The target is a TIGR02450 family Trp-rich protein from Burkholderiaceae.

Target sequence: MPQDQNFVDVKKLHHSKWTAVTPIERQKHFMVVQVIVPEDGSPIRQVVIEAVLTRQQKTIEWRSLKSREHWRSGWS

Starting nanobody, numbered sequentially along the chain: QVQLVESVGGLVQPGDSLRLSCAASGPPRSFFASAWFRQVPGKEREFVSHIRWDGETGYADSVEGRFTISRDSAKRTVYLQMNTLAPEDTAAYYCAAAILFDVDGRRPGNYDSWGQGTLVTVSS

In silico complex, binder last:
């Protein structure tokens, strides 16, 4: 598992670019457009990603970006 | 499309153990999470346990310490080991998978694929 993970620096999440290994609803390219900062000061857990072509947005757990089965860093 | 099939449940006595399995078939897609939910007639579907893509597990308070979720990726199968069963555990058990996005694993609406359910009855 650890050897199959992307490196994700939580401080660089905003505007990071991601390619879905398996297209999601026919969308391959995504960008983190928002980092959700909890009001109670808890660690960042969620981000909003946006499909580049359709501008559809989804709130996801940012740690899933570490999964090489699901994501590649950058747009490819 | 991905299909999930639960093992046959059963009728057991209080204190017994039972192991459920949930086998995936269809396209070889990786899941963000797999989960078990349960439902008693007339009530809403209740979260039981989940296992995430990175192996992190979570449990409802009512089952923590008694139930264990595990996964065999080679067999595309998720298991729920249920120990120290009580009449309150009587329910239809459903497995679920989150395929499209990694979202909160405790809400049933966040899962994209579901099994048909299997009945577990713990006699009173």
């Amino acid at each position: 598992m650890p050897q199959d993970q992307n490196f994700v620096d939580v401080k660089k999440l905003h505007h990071s670019k991601w390619t879905a290994v398996t297209p999601i609803e026919r969308q391959k390219h995504f960008m983190v457009v928002q980092v959700i900062v909890p009001e109670d000061g808890s660690p960042i857990r969620q981000v909003v990603i946006e499909a580049v072509l359709t501008r559809q947005q989804k709130t996801i757990e940012w740690r899933s970006l570490k999964s090489r089965e699901h994501w590649r860093s950058g747009w490819s | 499309q991905v299909q999930l099939v639960e093992s046959v449940g059963g009728l057991v006595q209080p204190g017994d153990s039972l192991r459920l399995s949930c086998a995936a078939s269809g396209p070889p897609r990786s899941f963000f999470a797999s989960a078990w939910f349960r439902q008693v007639p007339g009530k809403e579907r209740e979260f039981v346990s989940h296992i995430r893509w990175d192996g992190e597990t979570g449990y409802a308070d009512s089952v923590e310490g008694r139930f264990t979720i595990s996964r065999d990726s080679a067999k595309r199968t998720v298991y729920l080991q249920m120990n120290t069963l009580a009449p309150e555990d009587t329910a239809a058990y459903y497995c679920a998978a989150a395929i499209l996005f990694d979202v909160d694993g405790r809400r049933p609406g966040n899962y994209d694929s579901w099994g048909q359910g299997t009945l577990v009855t713990v006699s009173s």

All structures and effects described here come from computation, not experiment.

## Round 1: Ser30Leu and Arg52Glu

This variant is predicted to bind far less strongly than the starting design, which remains the incumbent. In CDR1, Ser30 hydrogen-bonds to target Glu69, which leucine's side chain cannot do. In CDR2, Arg52 grazes target Glu61, which glutamate might repel. Neither explanation can be checked, as the variant has no reliable pose.

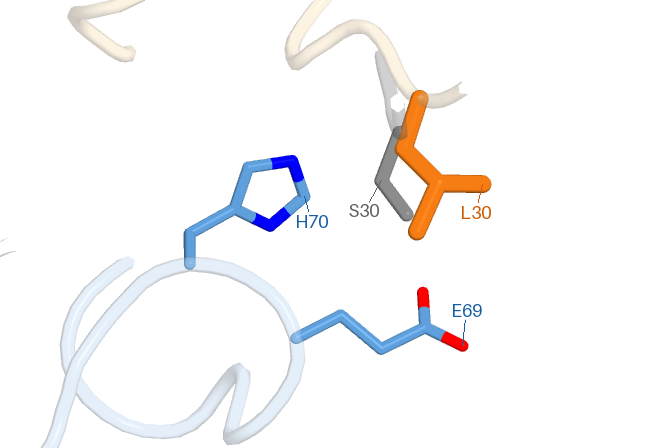
Ser30Leu with target Glu69 and His70; old side chains are gray, new ones orange and target residues blue. The close-ups each come from a single predicted structure, whose polar contacts are dashed; only those that persist from model to model count as bonds in the text.

## Round 2: Phe31His and Asp104Ser

The variant's modelled binding is on par with the incumbent's, and it is not kept. Both positions lose only faint contacts, Phe31 with target His70 and Asp104 with target Arg45 and Glu61. New contacts from binder Pro28 and Arg29 to target Glu69 bring no net gain.

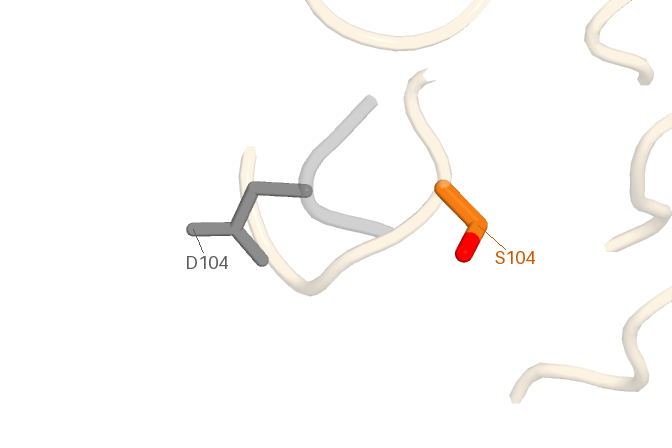
Asp104Ser, with no target residue near enough to draw.

## Round 3: Phe32Leu and Phe101Met

The predicted effect on binding is a large reduction. Binder Phe32 rests on target Ser64 and His70, while Phe101 in CDR3 lies against target Ile24, Phe30, Ile49, Lys58 and Ile60. Flexible methionine may cover this largely hydrophobic patch poorly, but both rings go at once and no dependable pose emerges.

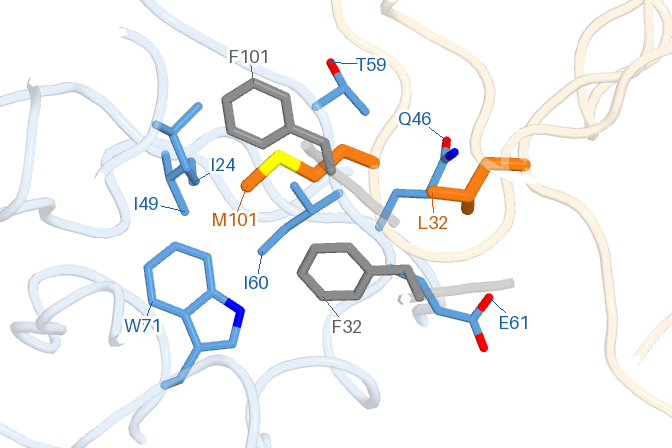
Phe101Met and Phe32Leu with target residues including Ile24, Ile49, Ile60 and Trp71.

## Round 4: Ser30Arg and Val103Tyr

These mutations reduce predicted affinity. Binder Arg30 replaces serine's hydrogen bond to target Glu69 with a salt bridge, and Tyr103 only brushes target Lys58, Thr59 and Glu61, as valine does. The contacts do not explain the loss, but a new salt bridge evidently guarantees nothing.

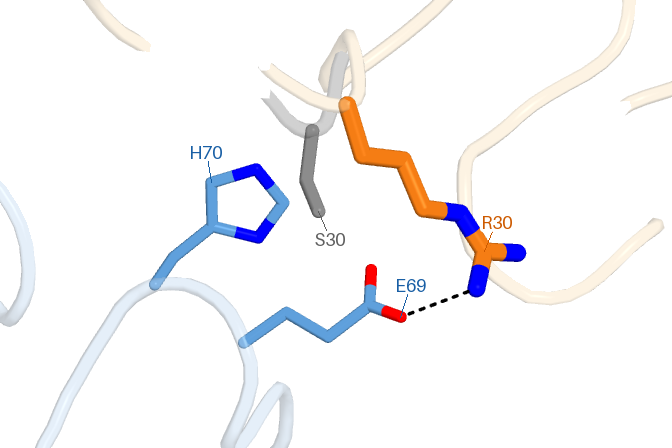
Ser30Arg with target Glu69 and His70.

## Round 5: Trp53His and Leu100Tyr

In the model, this variant performs worse than the incumbent and settles into no clear position. Binder Trp53 spans target Ser64, Lys66 and Ser67, and Leu100 touches target Ile24. Histidine offers less packing surface, and tyrosine may be an awkward fit.

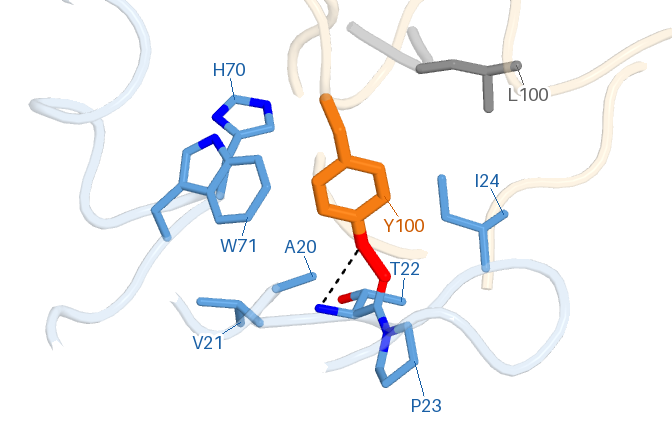
Leu100Tyr with target residues including Ala20, Ile24 and Trp71.

## Round 6: Arg52Gly and Leu100Ile

The variant is predicted to bind less strongly, and its placement is uncertain. Glycine removes the side chain near target Glu61 and may loosen CDR2. Isoleucine branches closer to the backbone than leucine, which could disturb packing on target Ile24.

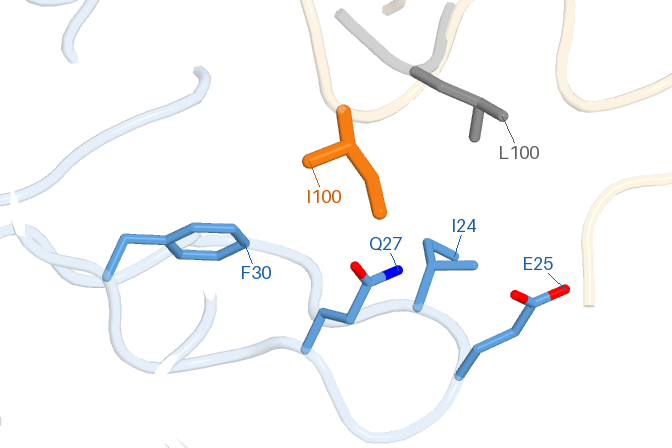
Leu100Ile with target Ile24, Glu25, Gln27 and Phe30.

## Round 7: Asn110Asp

This variant is expected to be a tighter binder and becomes the incumbent. Asn110 in CDR3 has no stable target contact, whereas aspartate just reaches target Lys58, suggesting a charge attraction. Backbone hydrogen bonds also appear, from binder Gly109 to that lysine and from binder Arg29 and Ser30 to target Glu69.

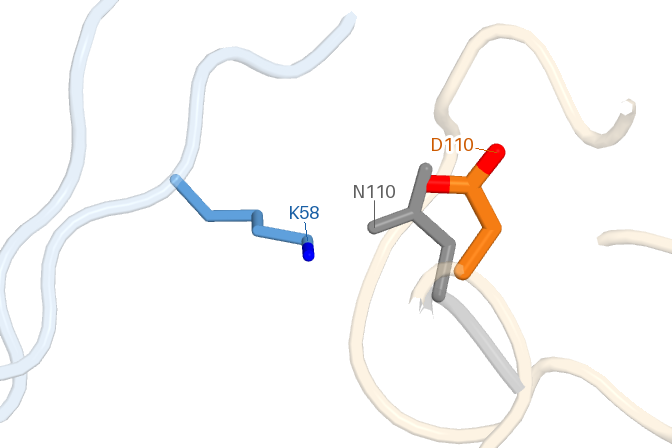
Asn110Asp with target Lys58.

## Round 8: Asp112Ser

The computed effect is a sharp fall in binding. Binder Asp112 leans on target Ile24, but serine loses that contact. The nanobody shifts, giving up the new hydrogen bonds to target Glu69 while making some other packing contacts. So widespread a response suggests that aspartate helps position CDR3.

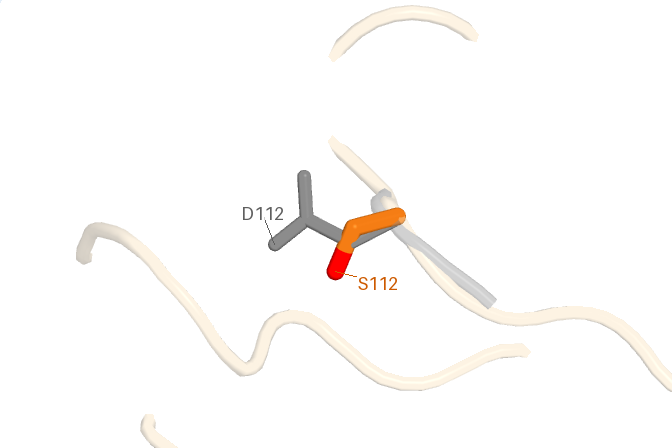
Asp112Ser, with no target residue within drawing range.

## Round 9: Phe32Met and Val103Arg

The pair enhances predicted affinity and is carried forward. Binder Met32 keeps phenylalanine's contacts with target Ser64 and His70, and Arg103, like valine, lies against target Lys58, despite their shared positive charge. Binder Leu100 trades target Gln27 for Ala20 and Phe30, while Ser30 gains a hydrogen bond to target His70 as the backbone bonds to Glu69 disappear. Better hydrophobic burial may explain the gain, which cannot be assigned to either mutation.

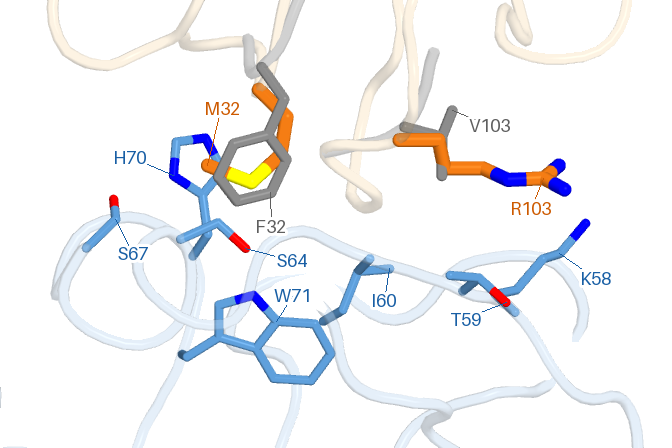
Phe32Met and Val103Arg with target residues including Lys58, Ser64 and His70.

## Round 10: Leu100Gln and Arg103Val

This variant is predicted to perform much worse than the incumbent. Binder Leu100 nestles among target Ala20, Ile24, Phe30 and Trp71. Glutamine keeps only Ile24 and hydrogen-bonds to the target's Gln27 backbone, plausibly a poor exchange for nonpolar packing. The return to Val103 retains contact with target Lys58, though it may also contribute to the loss.

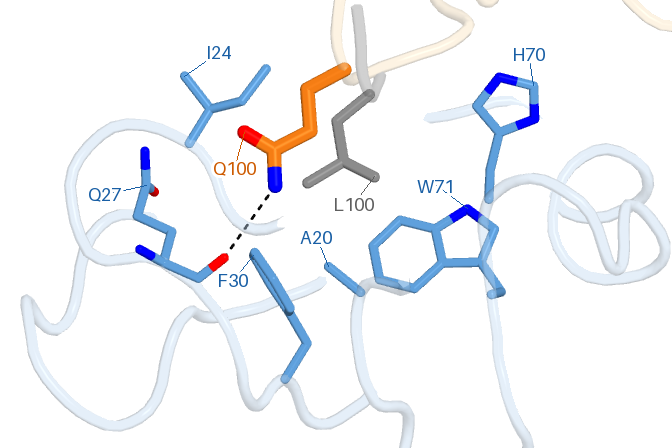
Leu100Gln with target residues including Ala20, Ile24, Gln27, Phe30 and Trp71.

## Round 11: Arg52Lys and Ile99Leu

The variant is predicted to bind far more strongly and becomes the incumbent. Binder Arg52 sits near target Arg45, whereas lysine avoids that like-charge encounter and lightly touches target Glu61. Leu99 meets target Ile24 as isoleucine does, and binder Arg29 gains a hydrogen bond to the target's Thr22 backbone. Reduced repulsion or a better fit could help, though the contact changes are modest for so large a gain.

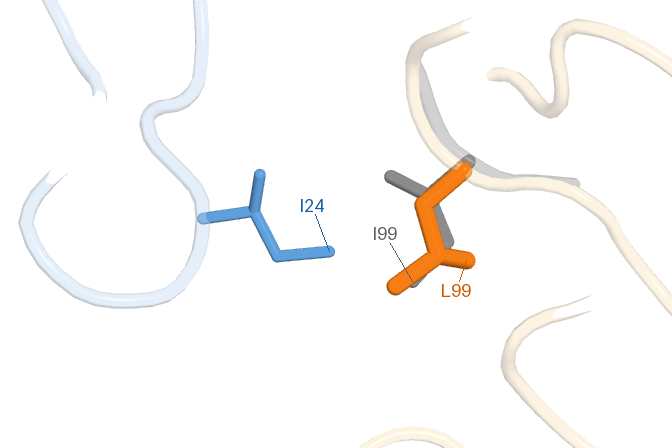
Ile99Leu with target Ile24.

## Round 12: Phe31Asp and Trp53Asn

Computed binding is much weaker, and no trustworthy pose is found. Asparagine cannot match the broad face that binder Trp53 presents to target Ser64 and Ser67. Phe31 only skims target His70, but aspartate there could bring negative charge near target Glu69.

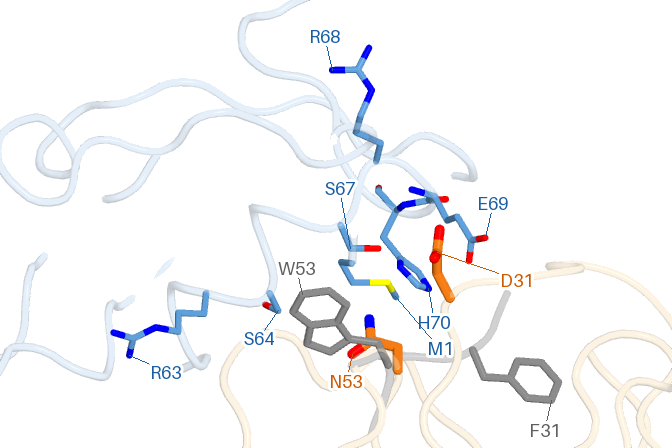
Trp53Asn and Phe31Asp with target residues including Ser64, Ser67, Glu69 and His70.

## Round 13: Trp53His and Asp112Arg

The modelled effect is a large drop in binding. Histidine again shrinks the ring facing target Ser64 and Ser67, while arginine reverses the charge of binder Asp112, now only lightly touching target Ile24. With the pose unresolved, either could be responsible.

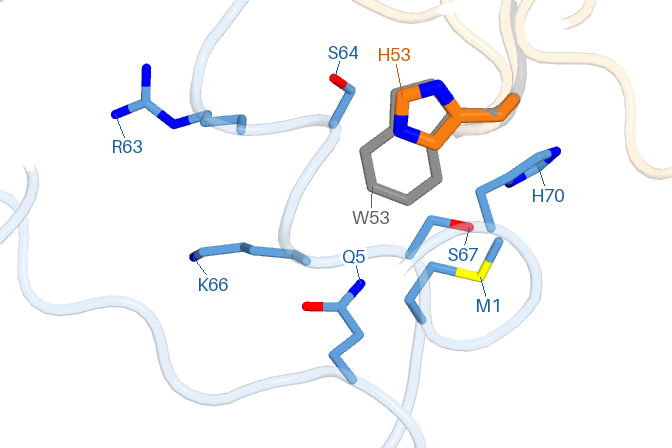
Trp53His with target residues including Ser64, Lys66 and Ser67.

## Round 14: Lys52Asn and Asp112Ala

These mutations greatly reduce predicted affinity and leave no convincing pose. They remove the binder's positive charge near target Glu61 and its carboxylate near target Ile24. Both original contacts are slight, so the cost may lie in overall electrostatics or loop shape.

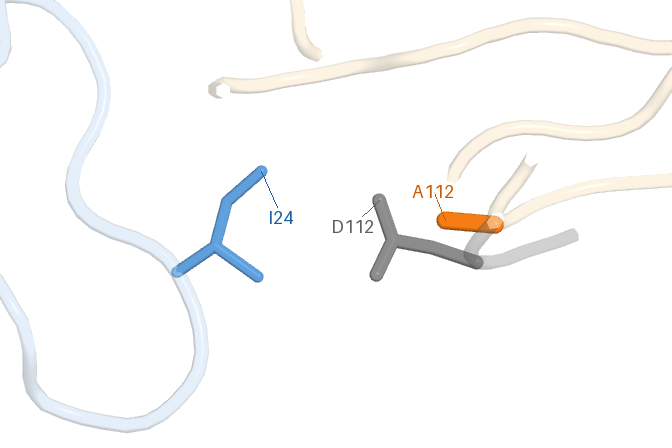
Asp112Ala with target Ile24.

## Round 15: Phe101Glu and Asp112Gln

The variant is expected to perform far worse than the incumbent, and its orientation is undefined. Binder Phe101 now packs against target Phe30, Lys58, Ile60 and Trp71, mostly nonpolar surroundings in which glutamate would be costly to bury. Losing Asp112 beside target Ile24 may compound the damage.

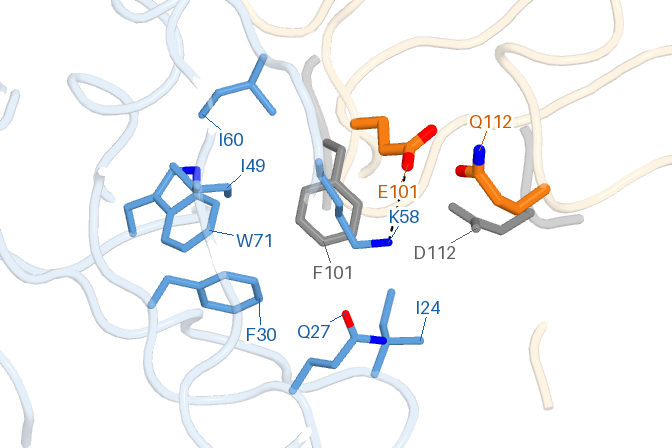
Phe101Glu and Asp112Gln with target residues including Ile24, Phe30, Ile60 and Trp71.

## Round 16: Phe101Leu

This variant is predicted to bind much less strongly. Leucine preserves hydrophobicity, yet this mutation alone leaves the binder without a reliable pose. The patch around target Phe30, Ile60 and Trp71 appears to need the size and flat shape of phenylalanine.

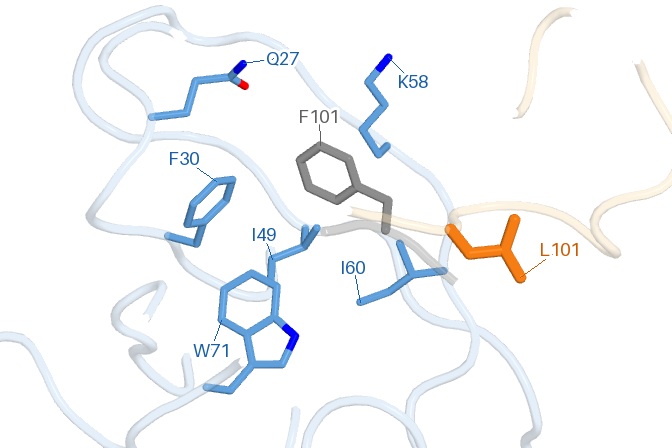
Phe101Leu with target residues including Phe30, Lys58, Ile60 and Trp71.

## What the predictions favor

The best design is the round 11 incumbent, carrying Phe32Met, Arg52Lys, Ile99Leu, Val103Arg and Asn110Asp. It has a confidently modelled interface and is predicted to bind far better than the start.

Final sequence: QVQLVESVGGLVQPGDSLRLSCAASGPPRSFMASAWFRQVPGKEREFVSHIKWDGETGYADSVEGRFTISRDSAKRTVYLQMNTLAPEDTAAYYCAAALLFDRDGRRPGDYDSWGQGTLVTVSS

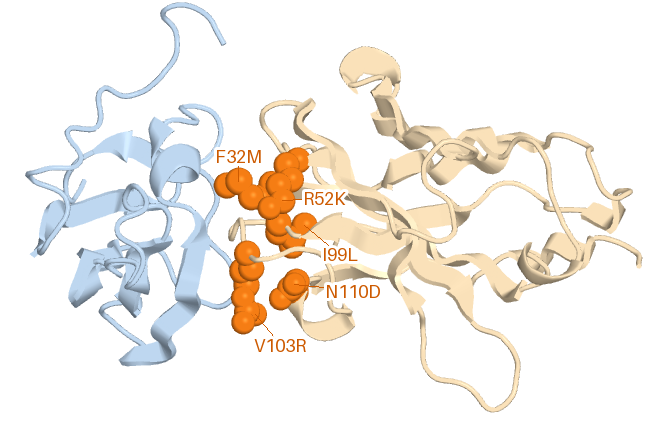
The final complex, with the target pale blue, the binder pale orange and the mutated side chains as orange spheres.

The predictions favor a hydrophobic CDR3 segment, with Leu99, Leu100 and aromatic Phe101 covering target Ala20, Ile24, Phe30, Ile60 and Trp71. Next to it, binder Asp102 pairs its backbone with target Glu61, though this position is never varied. On the target's Ser64 to His70 stretch, they favor a small hydrogen-bonding residue at binder position 30, methionine or phenylalanine at 32, and broad tryptophan at 53.

Among residues with little direct contact, the model prefers aspartate at binder positions 110 and 112 and appears to prefer a positive charge at 52, best supplied by lysine. Arginine at 103 is tolerated even beside target Lys58.

The changes to avoid are polar residues at binder positions 100 and 101, smaller side chains at 53 and 101, and loss of Asp112. Evidence is firmest for Phe101, Asp110 and Asp112, where single mutations isolate the effect; the other preferences are inferred from paired changes.